# Reading the interface between a minibinder and a THAP domain

The starting design is a helical minibinder of 92 residues that rests its first and fourth helices against a THAP-type domain-containing protein from Endopterygota. All structures and binding changes here come from computation, and none has been measured in an experiment.

Target sequence: MVGCSAYGCKNRSEQGFLMKVFPRDPERRKQWIAKVRRDDWTPTNKSNLCEIHFEPEMWEKTRQDGTRKLKCNAVPTIFSFIQAKPKREPPT

Starting design: SNFYERLMDAAQDIFDEVDAIKAKKGGKKPSDKELDKIARKAVRKNLKGLKNLKAAMRDAAKAVRGYFNKPKPNEDVDDLADAVSEAVKKYQ

The two are predicted to dock like this:
């Protein structure tokens, strides 16, 4: 029913991806917004990021029912727009 | 979709209604009566497969009131979904 909010991500919940709403805590929400880097955009309570944007260490251990929760300090860091590396710089 | 996804849908609906009431009331949280109505509506809509749905709605309403009436509650959709899940698991 819901899709991922990350730019260029077409993952949707009906495809089986785990979806995580933006935090309601103001400080955590700001961190996620900063990482998503979308101009002129603010998440709603229905905005989601799918699981692929979080490194494995951001997750608590899987519960018995196969669900999992993000750690309290989790931030998304895996985005296609990060794949563009800056030009190589000489070492200093 | 699986039961946990329906729990998350219920929790999201509850937060959406809570936010709407806060917006109408200048930021004040919903009353217990409002929380009861919100919780029962969310369970009826999203968890209609539960046994003894009336009892499930009553128990979920109690859990939702407890969640929103705690000092400095963690406003996390996963945590609200867990509270609802615990309240209704005997009706699965």
């Amino acid at each position: 029913m819901v899709g991922c909010s990350a730019y260029g991500c077409k993952n949707r919940s009906e495809q089986g991806f785990l979806m995580k709403v933006f935090p309601r805590d103001p400080e955590r929400r700001k961190q996620w917004i900063a990482k998503v880097r979308r101009d002129d955009w603010t998440p709603t309570n229905k905005s989601n990021l799918c699981e692929i944007h979080f490194e494995p260490e951001m997750w608590e251990k899987t519960r018995q029912d196969g669900t999992r929760k993000l750690k309290c300090n989790a931030v998304p860091t895996i985005f296609s727009f990060i794949q563009a590396k800056p030009k190589r710089e000489p070492p200093t | 979709s699986n039961f946990y996804e329906r729990l998350m849908d219920a929790a999201q609906d509850i937060f959406d209604e809570v936010d709407a009431i806060k917006a109408k009331k200048g930021g004040k949280k919903p009353s217990d009566k409002e929380l009861d109505k919100i919780a029962r509506k969310a369970v009826r809509k999203n968890l209609k497969g539960l046994k003894n749905l009336k009892a499930a709605m009553r128990d979920a309403a109690k859990a939702v009131r407890g969640y929103f009436n705690k000092p400095k509650p963690n406003e996390d959709v996963d945590d609200l979904a867990d509270a609802v899940s615990e309240a209704v698991k005997k009706y699965q």

On binder helix 1, Tyr4 packs against the target's Thr67 and Phe15 against its Arg24, which also forms salt bridges with binder Asp19 and the loop residue Glu75. On helix 4, Val77 lies against target Val21, while Asp78, Asp79 and Asp82 face a basic patch formed by the target's Lys20, Arg63 and Lys69. Every substitution is made in the binder, on the best design so far.

## D19A/D79N

Q: Asp19 on helix 1 pairs with target Arg24, and Asp79 on helix 4 with target Lys69. What happens when both become neutral?

A: Predicted affinity decreases, and no reliable pose emerges. Neither alanine nor asparagine can form a salt bridge, a likely cost that cannot be divided between the two positions.

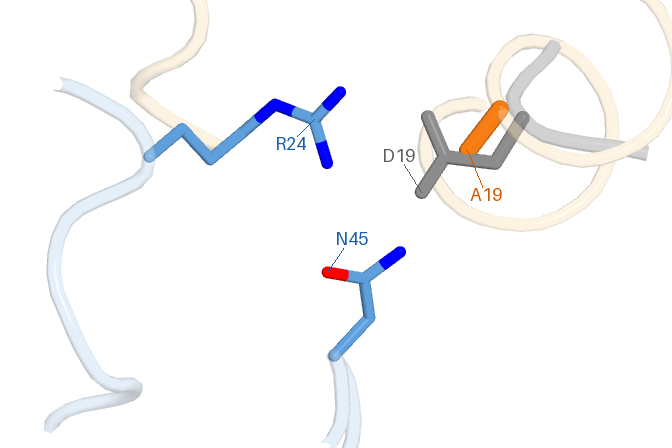
D19A near target Arg24 and Asn45, overlaid on the earlier pose, with the old side chain gray, the new one orange and target residues blue. Here and below, any dashes link polar atoms that lie close in one sampled model; the text goes by what most predictions agree on, which may be fewer bonds.

## D16Y/D19S

Q: On helix 1, Asp16 grazes target Asn45 and Asp19 pairs with target Arg24. How do tyrosine and serine fare there?

A: The variant is predicted to bind worse, and its placement is uncertain. Removing negative charge beside Arg24 may again be responsible, though the bulky tyrosine could contribute.

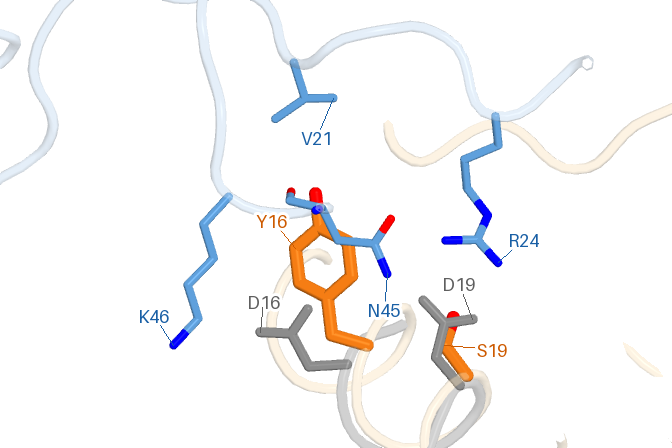
D16Y/D19S overlaid on the earlier pose, beside target Arg24, Asn45 and Lys46.

## N2S/M8E

Q: Neither Asn2, in the opening loop, nor Met8, on helix 1, holds a steady contact with the target. What do serine and glutamate do?

A: Predicted affinity increases greatly, making this the best design so far. Ser2 hydrogen-bonds to target Asp65, and Glu8 forms salt bridges with Lys20 and Arg63. Binder Tyr4 now packs on Asp65 and adds a backbone hydrogen bond to it, while Gln12 bonds to the backbone of target Asn45. Two idle positions find complementary partners, and either or both may explain the gain.

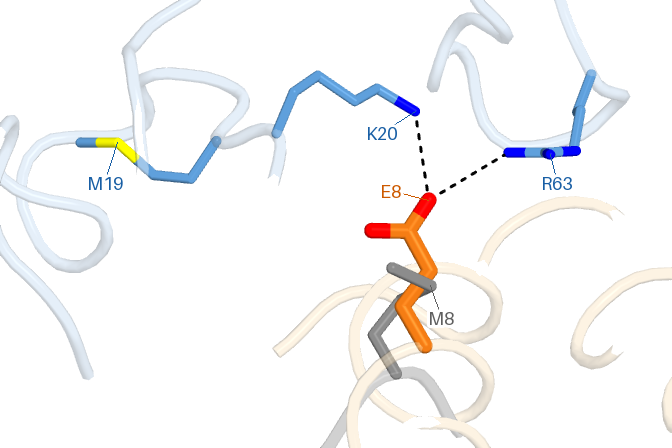
M8E with target Met19, Lys20 and Arg63.

## F3V/E5S

Q: Phe3 and Glu5, early in helix 1, only brush target Asp65. Does making them smaller matter?

A: The pair is predicted to weaken binding. Neither new residue keeps a steady contact, and Tyr4 loses its backbone hydrogen bond to Asp65. The original side chains may help position this end of the helix.

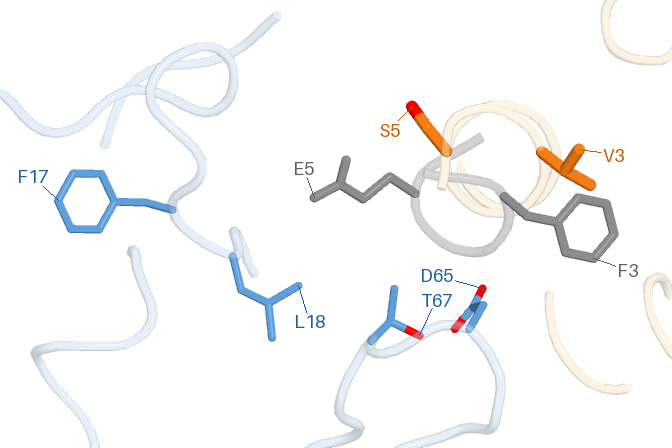
F3V/E5S near target Leu18, Asp65 and Thr67.

## D19W/D78W

Q: Asp19 engages target Arg24 and Asn45, while Asp78 on helix 4 pairs with Lys20 and Arg63 and packs on Lys69. What if both become tryptophan?

A: Predicted affinity decreases sharply, with no dependable pose. Large neutral rings cannot replace the salt bridges and may crowd the interface.

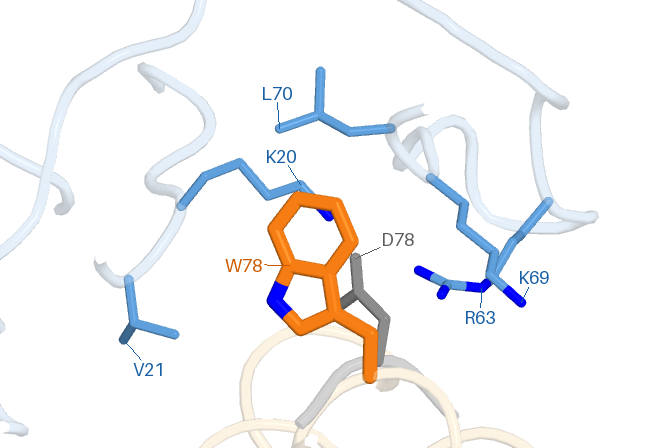
D78W overlaid on the earlier pose, near target Lys20, Arg63 and Lys69.

## Q12N/M57E

Q: Gln12 on helix 1 bonds to the backbone of target Asn45 and packs on Lys46. Met57 on helix 3 has no steady target contact. What follows from a shorter amide and a new acid?

A: This variant is predicted to bind better and becomes the best design so far. Asn12 keeps the backbone bond and adds a hydrogen bond to Arg24. Binder Asp16 gains a salt bridge to Arg24 as Glu75 loses its own, Ser2 packs on target Asp65, and Glu5 on Thr67. Glu57 makes no steady contact, so the shorter amide is the likelier cause, though it is not tested alone.

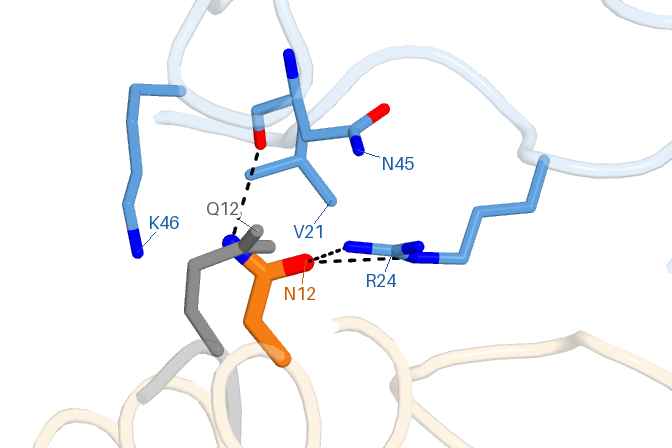
Q12N with target Arg24, Asn45 and Lys46.

## E8M/N12D

Q: Glu8 pairs with target Lys20 and Arg63, and Asn12 hydrogen-bonds to Arg24 and the Asn45 backbone. What if the acid moves from position 8 to position 12?

A: The exchange is predicted to weaken binding considerably. Met8 has no steady partner, and Asp12 trades the hydrogen bonds for a salt bridge with Lys46. Binder Tyr4 and Glu5 also lose their holds on Asp65 and Thr67. Where a charge sits appears to matter, since the net charge is unchanged.

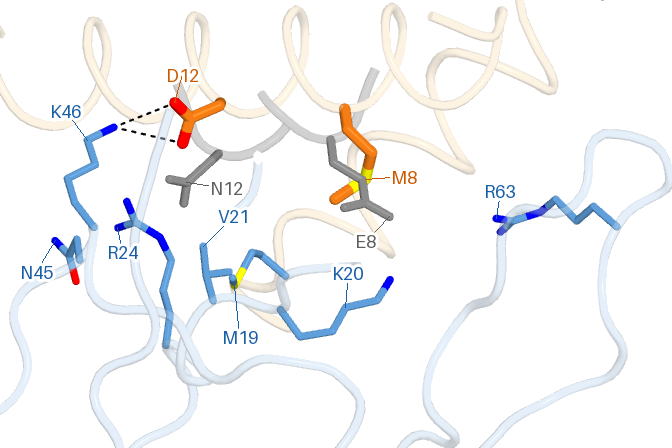
E8M/N12D with target Lys20, Arg24, Asn45, Lys46 and Arg63.

## D82E

Q: Asp82 on helix 4 forms salt bridges with target Lys61, Arg63 and Lys69. What does a longer acid do?

A: Predicted affinity decreases. Glu82 pairs only with Arg63, and the binder's N-terminal end loses packing on Asp65 and Thr67. The extra methylene probably carries the carboxylate away from the spot where these basic groups can share it.

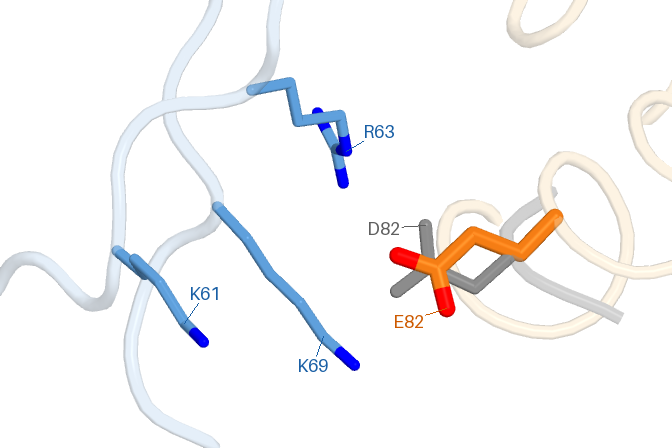
D82E with target Lys61, Arg63 and Lys69.

## N12H/F15Y

Q: Asn12 bonds to target Arg24 and the Asn45 backbone, and nearby Phe15 packs on Arg24. How do histidine and tyrosine compare?

A: The variant is predicted to bind much worse. His12 keeps the hydrogen bonds and adds packing, and Tyr15 still lies on Arg24, so local contacts do not explain the drop. The loop before helix 4 gains contacts while the binder's N-terminal end loses some with Asp65 and Thr67, suggesting that the larger side chains shift the binder.

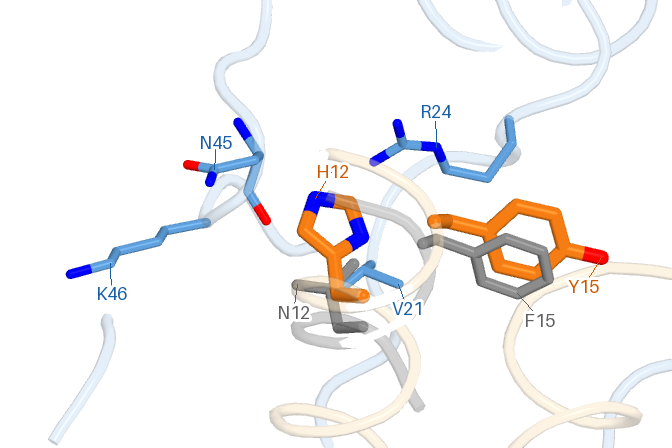
N12H/F15Y beside target Val21, Arg24 and Asn45.

## F3W/D78H

Q: Phe3 lightly touches target Asp65, and Asp78 pairs with Lys20 and Arg63 while packing on Lys69. What happens with tryptophan and histidine?

A: Predicted affinity decreases steeply, and the pose is unresolved. As with tryptophan earlier, a ring at position 78 may be too large, although F3W could share the blame.

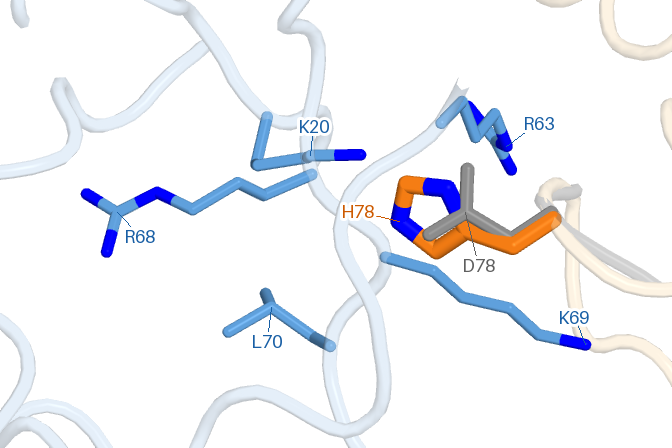
D78H overlaid on the earlier pose, near target Lys20, Arg63 and Lys69.

## S2T/D16E

Q: Ser2 bonds to and packs on target Asp65. Asp16 pairs with Arg24 and Lys46 and bonds to Asn45. What if each gains a carbon?

A: Predicted affinity is essentially unchanged, and the substitutions are not kept. Thr2 preserves the contacts of serine, while Glu16 retains only Lys46. Binder Asn12 loses its bond to Arg24 and Asp76 its salt bridge to Arg28, but Glu75 pairs with Arg24 again, which may compensate.

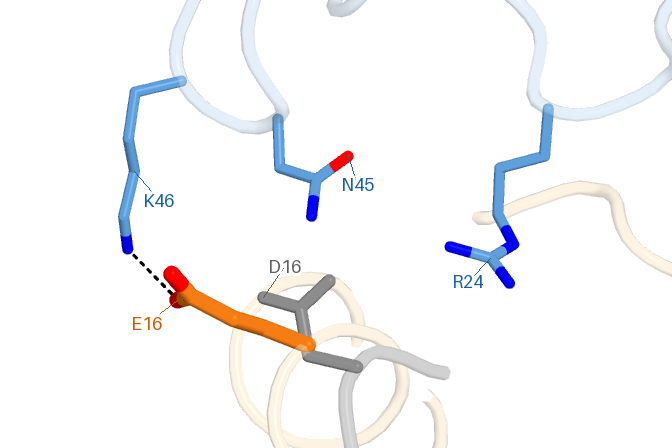
D16E with target Arg24, Asn45 and Lys46.

## Y4D/V77L

Q: Tyr4 packs on target Arg63 and Asp65 and bonds to Asp65 through its backbone. Val77 on helix 4 packs on Val21 and Arg24. What do aspartate and leucine bring?

A: They are predicted to weaken binding severely, leaving no trustworthy pose. Asp4 would remove an aromatic surface and put like charge near Asp65, while leucine may overfill the valine's site. Either could be responsible.

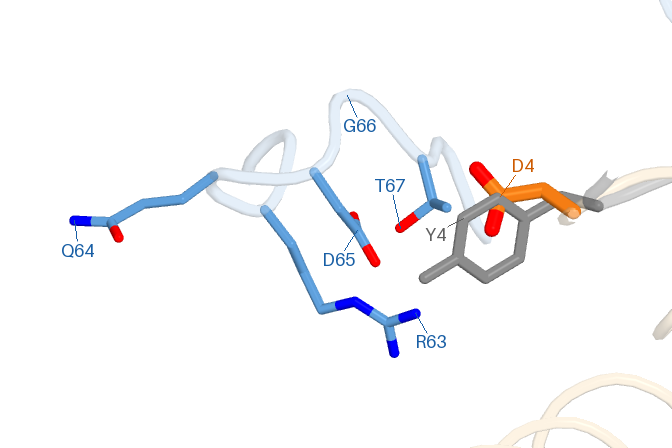
Y4D near target Arg63, Asp65 and Thr67.

## D78N/D82E

Q: On helix 4, Asp78 pairs with target Lys20 and Arg63 and packs on Lys69, while Asp82 pairs with Lys61, Arg63 and Lys69. What results from an amide and a longer acid?

A: Predicted affinity decreases markedly. Asn78 keeps only the packing on Lys69, and Glu82 reaches Lys61 and Arg63 but misses Lys69. D82E alone costs less, so asparagine probably adds a penalty by giving up the salt bridges while occupying similar space.

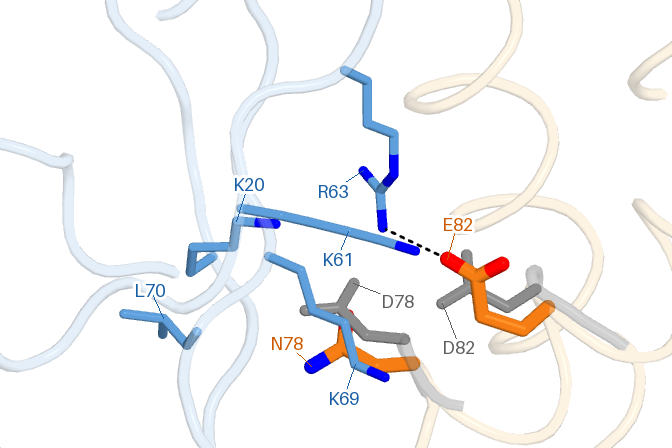
D78N/D82E with target Lys20, Lys61, Arg63 and Lys69.

## N12W/D16W

Q: Asn12 and Asp16, a helical turn apart, both engage target Arg24 and Asn45, and Asp16 also reaches Lys46. How does tryptophan fare at both?

A: The variant is predicted to bind far worse and cannot be placed with confidence. Two bulky rings probably disrupt a network built from short polar side chains.

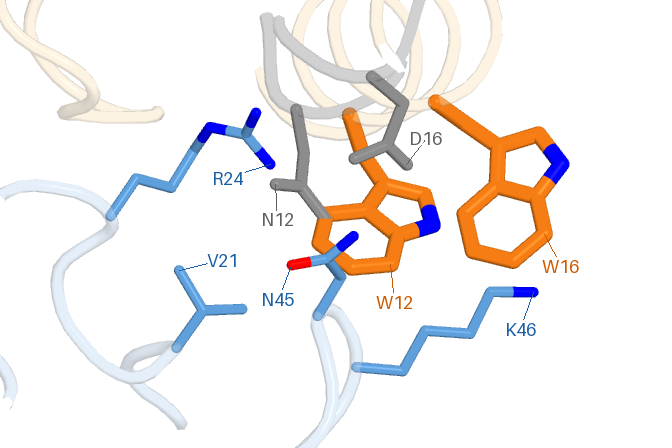
N12W/D16W near target Arg24, Asn45 and Lys46.

## V77Q

Q: Val77 packs on target Val21 and Arg24. What does glutamine do in its place?

A: This single substitution is predicted to weaken binding greatly. Gln77 touches the same residues, and binder Glu5 loses its packing on Thr67. These contacts hardly explain so large a drop, but a longer, polar side chain may fit poorly against the nonpolar Val21.

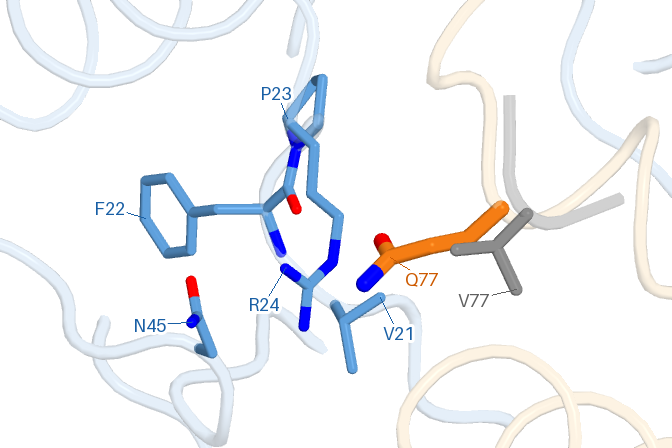
V77Q with target Val21, Pro23 and Arg24.

## S2I/N12D

Q: Ser2 hydrogen-bonds to target Asp65, and Asn12 to Arg24 and the Asn45 backbone. What happens with isoleucine and aspartate?

A: Predicted affinity decreases substantially, and no convincing pose is found. Isoleucine lacks the hydroxyl that serine and threonine offer Asp65, and aspartate lacks the amide's hydrogen-bond donor. Both losses are plausible causes.

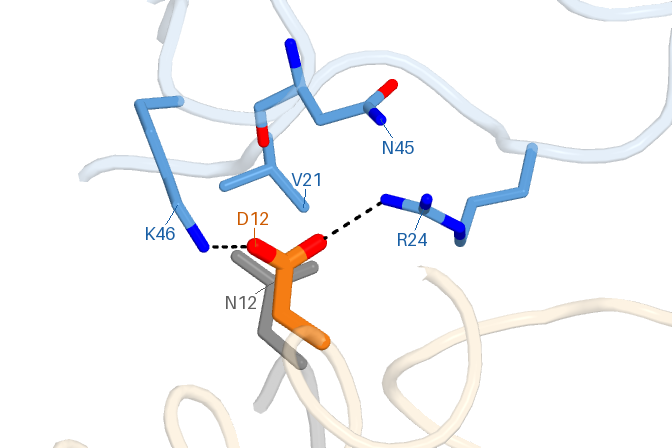
N12D near target Arg24, Asn45 and Lys46.

## D78A

Q: Asp78 forms salt bridges with target Lys20 and Arg63 and packs on Lys69. What if it is trimmed to alanine?

A: The variant is predicted to bind much better and becomes the best design so far. Ala78 still packs on Lys69, and its backbone now hydrogen-bonds to Arg63. Binder Phe3 gains a backbone bond to Asp65, Glu5 packs on Leu18 and Asp82 on Lys69, though Ser2 loses some packing.

Variants with asparagine, histidine or tryptophan here also remove the charge, yet fare badly alongside other substitutions. Small size is therefore the likelier advantage: alanine may let helix 4 settle closer while Glu8 continues to pair with Lys20 and Arg63.

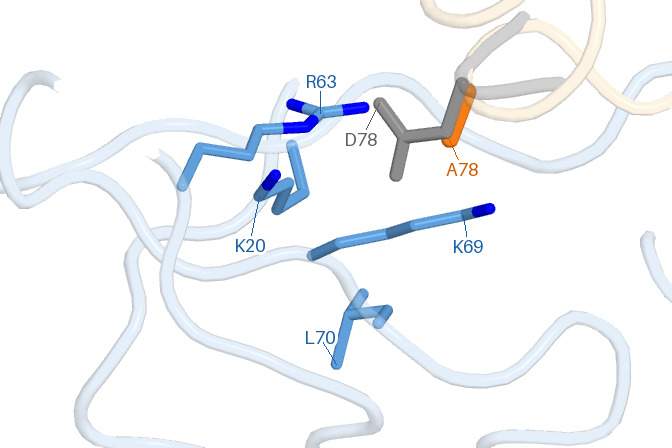
D78A with target Lys20, Arg63 and Lys69.

## S2T/D79L

Q: Ser2 bonds to target Asp65, and Asp79 on helix 4 pairs with Lys69. How do threonine and leucine fare?

A: Together they are predicted to weaken binding drastically, and the pose is uncertain. Threonine is tolerated in S2T/D16E, so suspicion falls on leucine, which cannot form the salt bridge to Lys69.

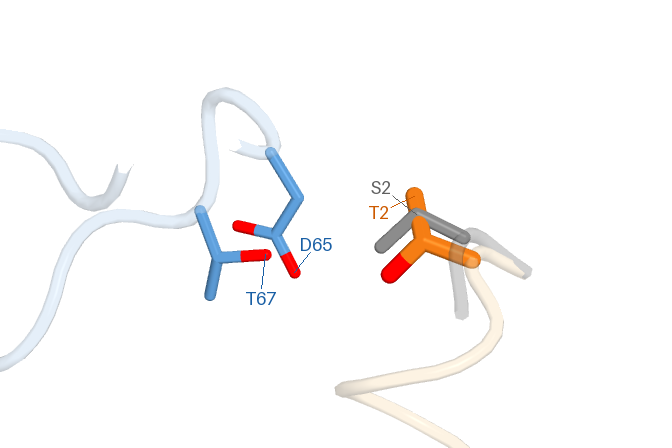
S2T near target Asp65 and Thr67.

## The best design overall

The best design carries N2S/M8E/Q12N/M57E/D78A. It has a confidently modelled interface and is predicted to bind far better than the starting design.

Final sequence: SSFYERLEDAANDIFDEVDAIKAKKGGKKPSDKELDKIARKAVRKNLKGLKNLKAAERDAAKAVRGYFNKPKPNEDVADLADAVSEAVKKYQ

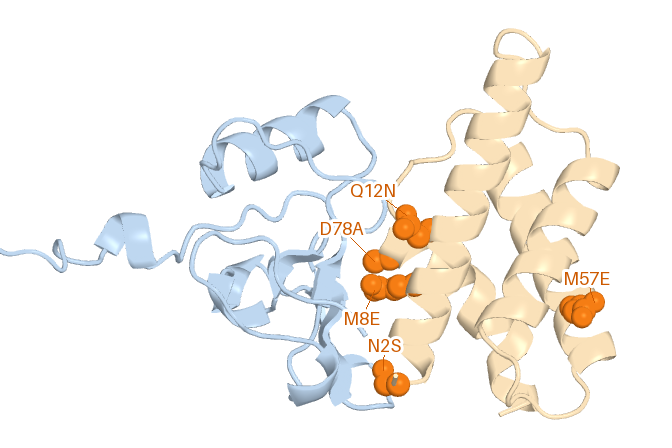
The final complex, with the target pale blue, the binder pale orange and side chains that differ from the start as orange spheres.

## What this target wants from a binder

The predictions favor well-placed acids against the target's basic surface: Glu8 for Lys20 and Arg63, Asp79 for Lys69, and the short Asp82 among Lys61, Arg63 and Lys69. Around target Arg24, Asn45 and Lys46, they favor a compact amide at binder position 12 and acids at 13, 16 and 19, with Phe15 lying on the arginine. Asp13 is never varied, so its role rests on its modelled salt bridge to Lys46.

At target Asp65, the favored arrangement is a small hydroxyl side chain at binder position 2, the ring of Tyr4, and backbone hydrogen bonds from positions 3 and 4. On helix 4, it is a compact nonpolar valine at 77 against target Val21 and a small alanine at 78.

The predictions disfavor rings at 12, 16, 19 and 78, aspartate at 12, glutamine at 77, a longer acid at 82, and loss of charge at 8, 19 or 79. Only the warnings at 77 and 82 rest on single substitutions, so the others are less certain. Position 78 shows that even against this basic target, giving up salt bridges for a smaller side chain can increase predicted affinity.